# Mutational analysis of a minibinder designed against ribosomal protein bS6

Target sequence, small ribosomal subunit protein bS6 from Alphaproteobacteria (possibly a single domain): MSFYENIFIARQDLSPNQVDALVEGYKKLVQDQKGEVKEHEYWGLRTLAYPIRKNRRGHYVLLKIKASGKTISALRHEMNLNEDILKSLSVKVDKLEEGPSVMMQTKRDSE

Starting minibinder, 63 residues: MKKREIKADPKIVAKAILRLDPKFEEKDGIYEVVFVDKETGKTYLVIFDVKNDEVTARVYELN

The site was centred on the target's β-strands, where I7, I9, W43, Y60, L62 and L89 formed a hydrophobic surface bordered by charged residues, including E5, R46, R76 and K92. The binder laid its first helix across this surface, and the backbone of its V55 hydrogen-bonded to that of target K92. All structures and binding outcomes described here were computed, not measured. Each trial was built on and compared with the current lead, initially the starting design.

## Trial 1. P10A and V55I

With P10A and V55I in the binder, predicted affinity fell sharply. P10, at the start of the first helix, had packed against target E5, W43 and L62, and alanine no longer reached E5. Binder I55 preserved the valine's contacts with target L89 and K92. Elsewhere, binder V13 lost target I7 and binder E26 lost its salt bridge to target R76, suggesting a shift in docking. Neither mutation was retained.

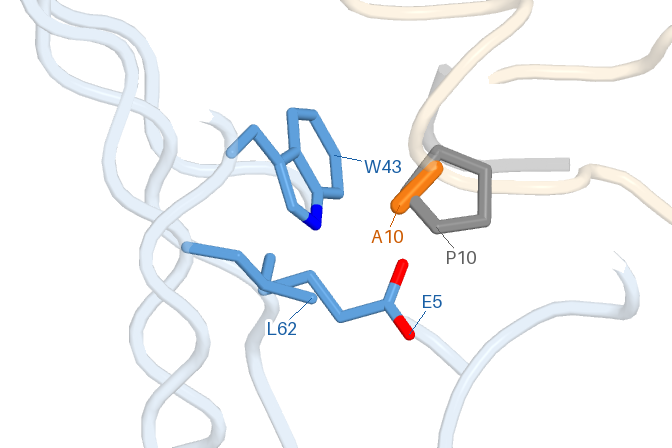
Binder P10A with target E5, W43 and L62; in the close-ups, the old side chain is gray, the new one orange and target residues blue. The close-ups each come from a single predicted structure, whose polar contacts are dashed; a bond that most other predictions lack is treated as absent in the text.

## Trial 2. P10V and L18W

The binder pair P10V and L18W was far inferior by the score and was discarded. V10 exchanged target W43 and L62 for I7 and V91. W18 kept the backbone hydrogen bond to target Y50 but left L48 and Y60, spreading over I7 and K87 to L89. Binder A14 also lost target Y60, so the bulky indole may have displaced the helix.

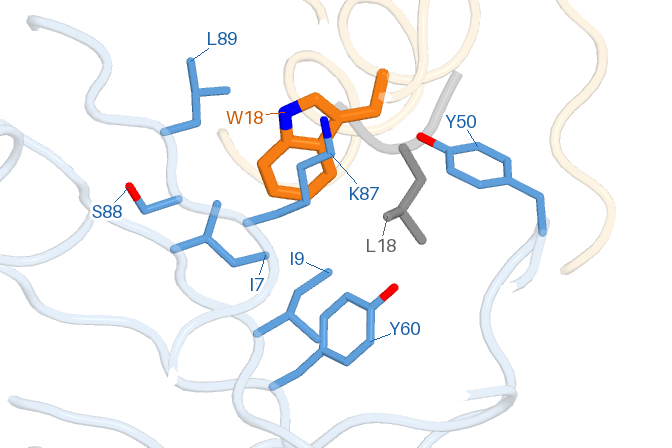
Binder L18W with target I7, I9, Y50, Y60 and K87 to L89.

## Trial 3. I17L and F24R

I17L and F24R weakened the modelled interaction, leaving the current lead in place. Binder L17 still packed against target K87 and L89 but lost I7, plausibly because leucine branches at a different carbon. Binder F24 had only grazed target L89, and arginine found no lasting partner. The salt bridge from binder E26 to target R76 disappeared, while one formed between binder E39 and target R46.

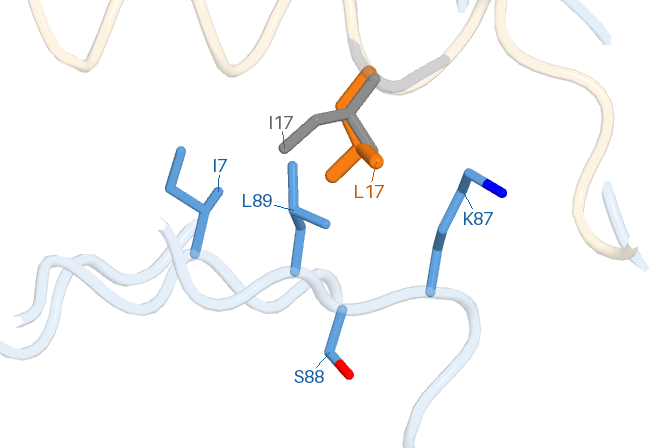
Binder I17L with target I7, K87, S88 and L89.

## Trial 4. P10E, F24Y and T56R

Together, P10E, F24Y and T56R were predicted to be strongly deleterious, and none was kept. Binder E10 retained target W43 and L62 but put a negative charge beside E5. Binder Y24 hydrogen-bonded to the backbone of target S88, and binder R56 formed a salt bridge with target D94 while approaching the positive K92. Repulsion may have outweighed the new polar bonds.

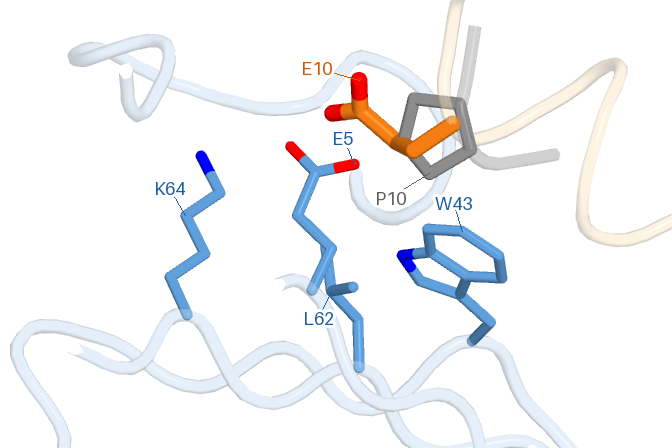
Binder P10E with target E5, W43, L62 and K64.

## Trial 5. K7H, K11Q and V13A

K7H, K11Q and V13A lowered predicted affinity steeply and were rejected. The binder could not be placed reliably, so only the former contacts were informative. Its K7 had formed a salt bridge with target E97, its K11 had lain against target W43 and M103, and its V13 against target I7. Removing a charge pair and shrinking a hydrophobic side chain could each have contributed.

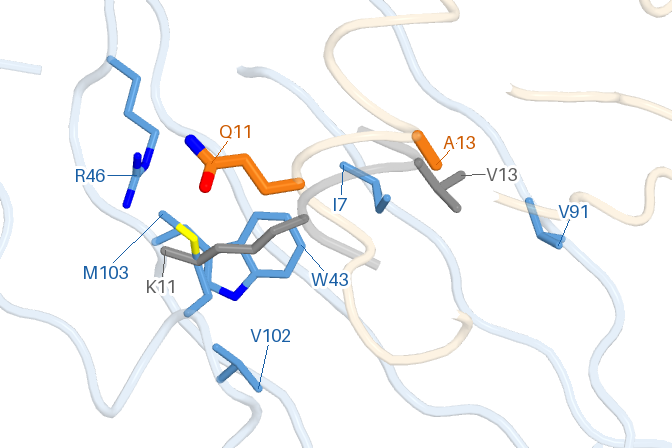
Binder K11Q and V13A with target I7, W43, R46, V91, V102 and M103.

## Trial 6. P10E and E26K

The modelled interaction became much weaker with P10E and E26K, and the current lead stood. Again the docking was too uncertain to assign contacts. Binder E26 had formed a salt bridge with target R76, so lysine would be expected to turn attraction into repulsion, while binder E10 could again have been repelled by target E5.

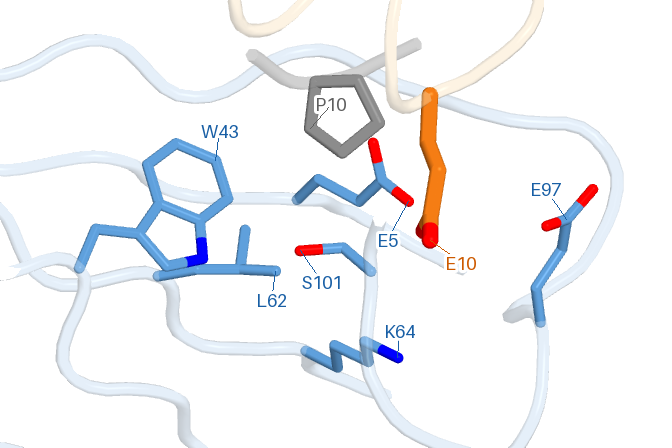
Binder P10E with target E5, W43, L62, K64, E97 and S101.

## Trial 7. K2R, I17M and E54D

Predicted affinity rose with K2R, I17M and E54D, and this design became the current lead. Binder M17 kept target I7, K87 and L89 and added I9 and S88, as might be expected of a longer, flexible chain settling along a β-sheet. Binder D54 maintained the hydrogen bond to target Y4 and gained a salt bridge with K92. Binder position 2 stayed off the interface. The new contacts offered plausible explanations, but their contributions could not be separated.

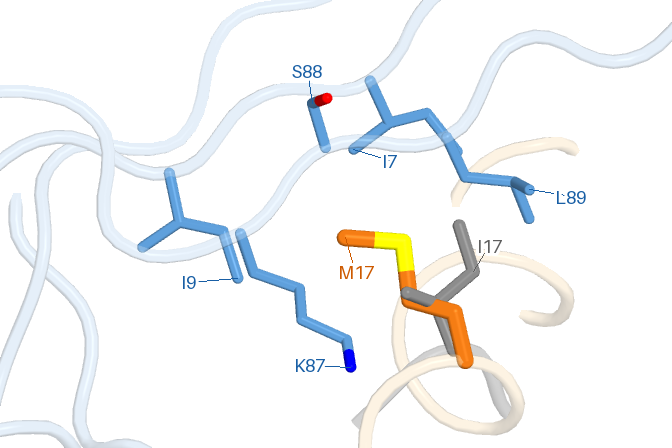
Binder I17M with target I7, I9, K87, S88 and L89.

## Trial 8. E25D and T40S

E25D and T40S were predicted to be neutral and were not adopted. Binder E25 had merely brushed target R76 and S88, and the shorter aspartate made no persistent contact. Neither threonine nor serine at binder position 40 engaged the target, consistent with a tolerant periphery.

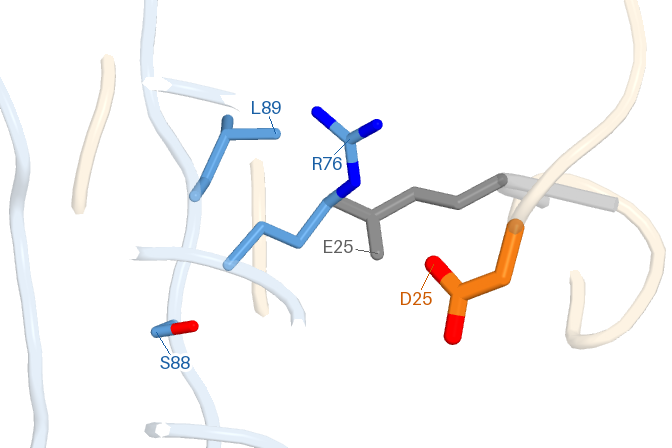
Binder E25D with target R76, S88 and L89.

## Trial 9. P10E and D53S

A design carrying P10E and D53S proved far inferior by the score and was set aside. Binder E10 sat beside the like-charged target E5 and lost L62. Binder S53 kept a backbone hydrogen bond to target R76 but could not form the salt bridge, although binder E25 supplied one. The first helix seemed to loosen, as its K11, V13 and L18 lost target W43, I7 and L48, respectively.

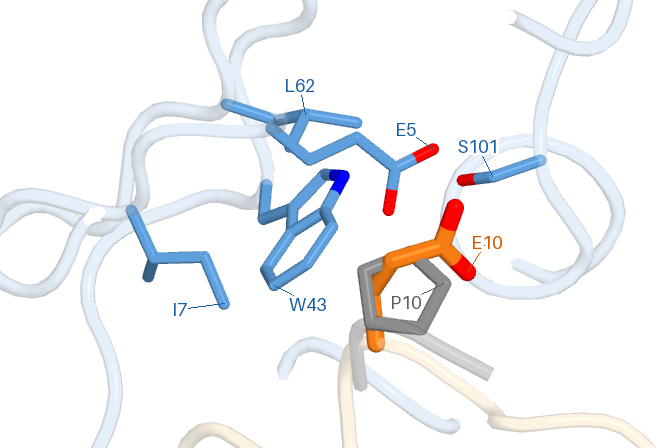
Binder P10E with target E5, I7, W43, L62 and S101.

## Trial 10. T40F and D54M

T40F and D54M reduced predicted affinity and were not carried forward. Binder F40 gained a contact with target M103. Binder M54 still lay against target K92 but lost both that salt bridge and the hydrogen bond to Y4. A carboxylate, which can serve both partners, probably suited this edge better than a hydrophobic chain.

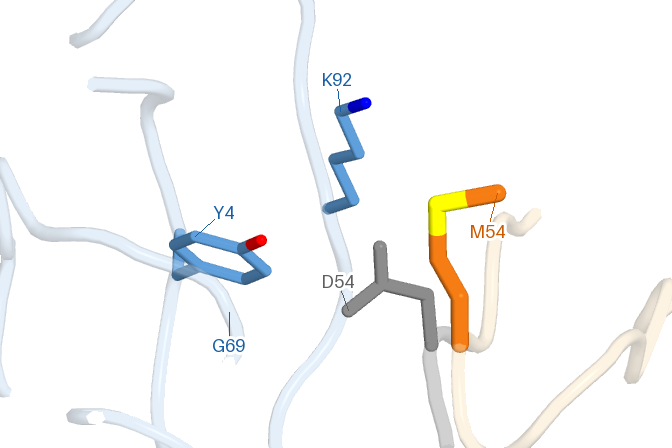
Binder D54M with target Y4, G69 and K92.

## Trial 11. K11M, P22D and Y60F

After the binder mutations K11M, P22D and Y60F, the modelled interaction was essentially unchanged, as was the current lead. Binder M11 kept target W43 and M103 and packed against R46, whose charge the lysine had shared. Any relief may have been offset by the loss of the salt bridge between binder K7 and target E97. Binder position 22 remained marginal, and position 60 made no lasting contact.

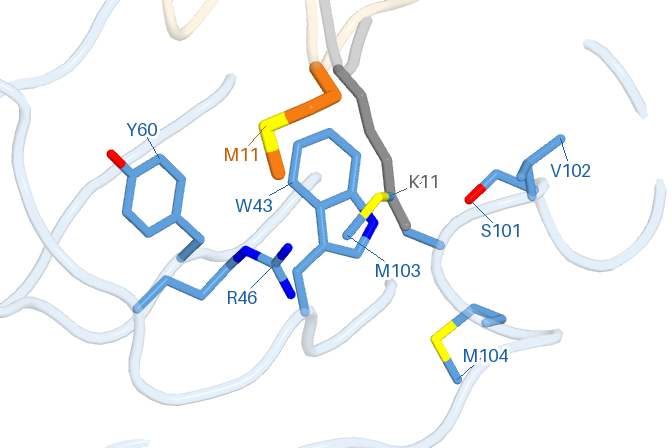
Binder K11M with target W43, R46, Y60 and S101 to M104.

## Trial 12. P10A and M17L

Combining P10A with M17L caused a large fall in predicted affinity, and both were dropped. Binder A10 again lost target E5, while binder L17 gave up target I7, I9 and S88. Binder L18 also lost its backbone hydrogen bond to target Y50. As in trial 3, leucine at position 17 appeared unable to span the hydrophobic surface.

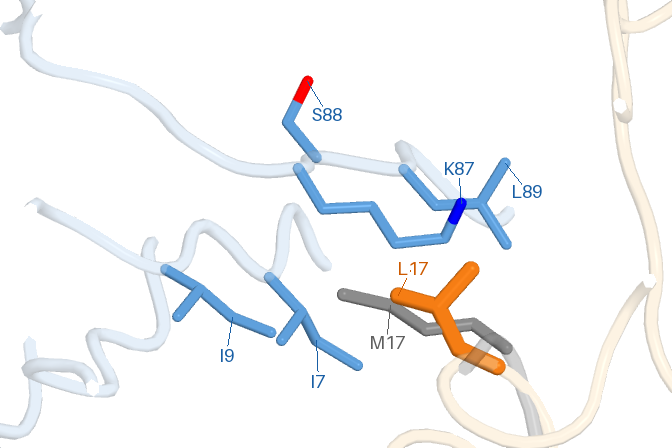
Binder M17L with target I7, I9, K87, S88 and L89.

## Trial 13. E39Q and D54E

E39Q and D54E were comparable to the current lead by the score and did not replace it. Binder E54 preserved the hydrogen bond to target Y4 and the salt bridge to K92, while binder Q39 lost only faint contacts with target R46 and T106. Either acid therefore seemed adequate at position 54, which indirectly pointed to M17 as the likelier source of the gain in trial 7.

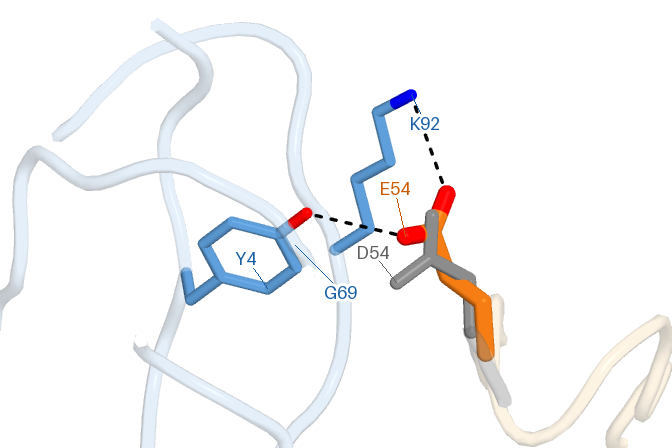
Binder D54E with target Y4, G69 and K92.

## Trial 14. D9W and A57Y

The mutations D9W and A57Y were predicted to be highly deleterious and were not retained. Both enlarged residues that had scarcely reached the target: binder W9 now packed against target V102, and binder Y57 against target V91. However, binder P10, V13 and M17 lost target E5, I7 and I9, respectively. The added bulk may have lifted the helix, or removing the aspartate may have cost it an N-terminal cap.

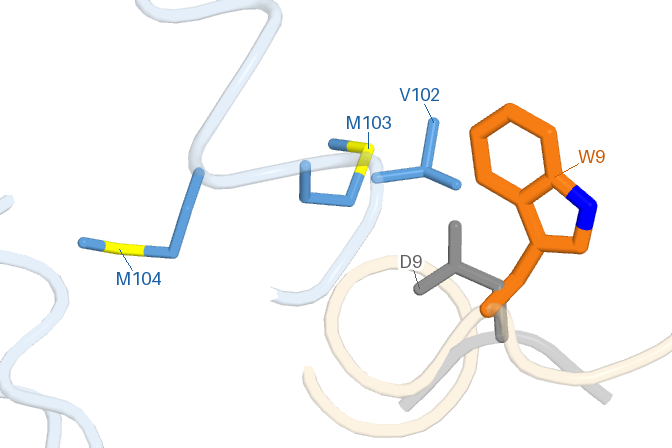
Binder D9W with target V102, M103 and M104.

## Trial 15. P10F, M17I and D53E

P10F, M17I and D53E made the modelled interaction far weaker, and the current lead remained. Binder F10 kept all of the proline's partners and added target I7 and V91, but binder V13 and A14 lost target I7 and Y60, suggesting that the ring wedged the helix away. Binder I17 reached only target K87 and L89. Binder E53 preserved the salt bridge to target R76 and hydrogen-bonded to S73.

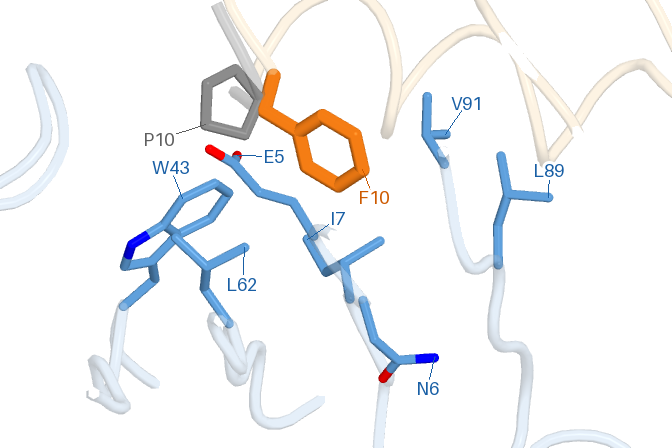
Binder P10F with target E5, N6, I7, W43, L62, L89 and V91.

## Trial 16. R19Y and E39D

R19Y and E39D were predicted to be beneficial, and both entered the current lead. Binder Y19, like the arginine, only skimmed target A49, and binder D39 lost the glutamate's faint contacts with target R46 and T106. Binder K11 lost target M103, and binder L18 lost target I9 and L48. The contacts did not explain the improvement.

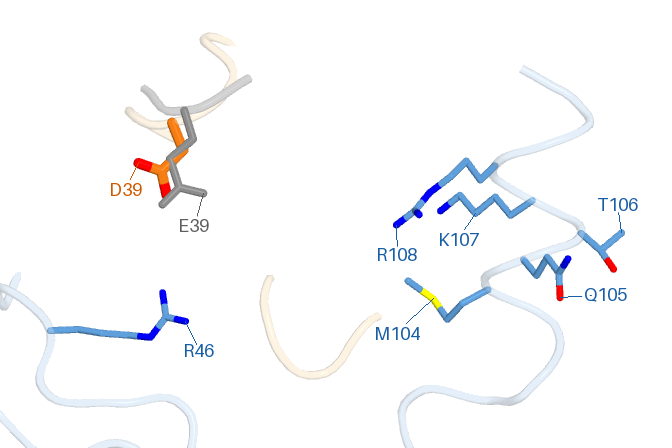
Binder E39D with target R46 and M104 to R108.

## The final design and the requirements of the site

The best design came from trial 16 and carried K2R, I17M, R19Y, E39D and E54D. Its interface was modelled with confidence, and it was far superior to the starting design by the score.

Final sequence: MRKREIKADPKIVAKAMLYLDPKFEEKDGIYEVVFVDKDTGKTYLVIFDVKNDDVTARVYELN

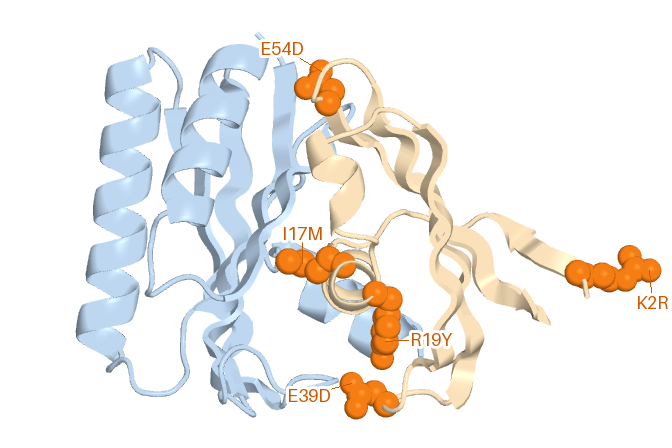
The final complex, with the target in pale blue, the binder in pale orange and side chains that differ from the start as orange spheres.

The predictions favored a closely seated, largely hydrophobic first helix. Binder P10 lay against target E5, W43 and L62, with binder V13 and A14 covering target I7 and binder L18 beside target Y50. Every design that replaced P10 fared far worse. Although none changed it alone, smaller, larger and charged substitutes all shared this result, suggesting a need for proline's compact, rigid ring. At binder position 17, the flexible methionine was favored, reaching from target I7 and I9 to L89.

Around this core, the predictions favored an acid at binder position 54 for target Y4 and K92, an acid at 53 for target R76, and backbone pairing between binder V55 and target K92. Binder position 11 tolerated lysine or methionine against target W43. The features to avoid, each inferred from combined mutations, were like charges facing target E5 or R76, leucine at binder position 17, and aromatic bulk at binder positions 9, 10, 18 or 57, where new contacts came with losses along the helix.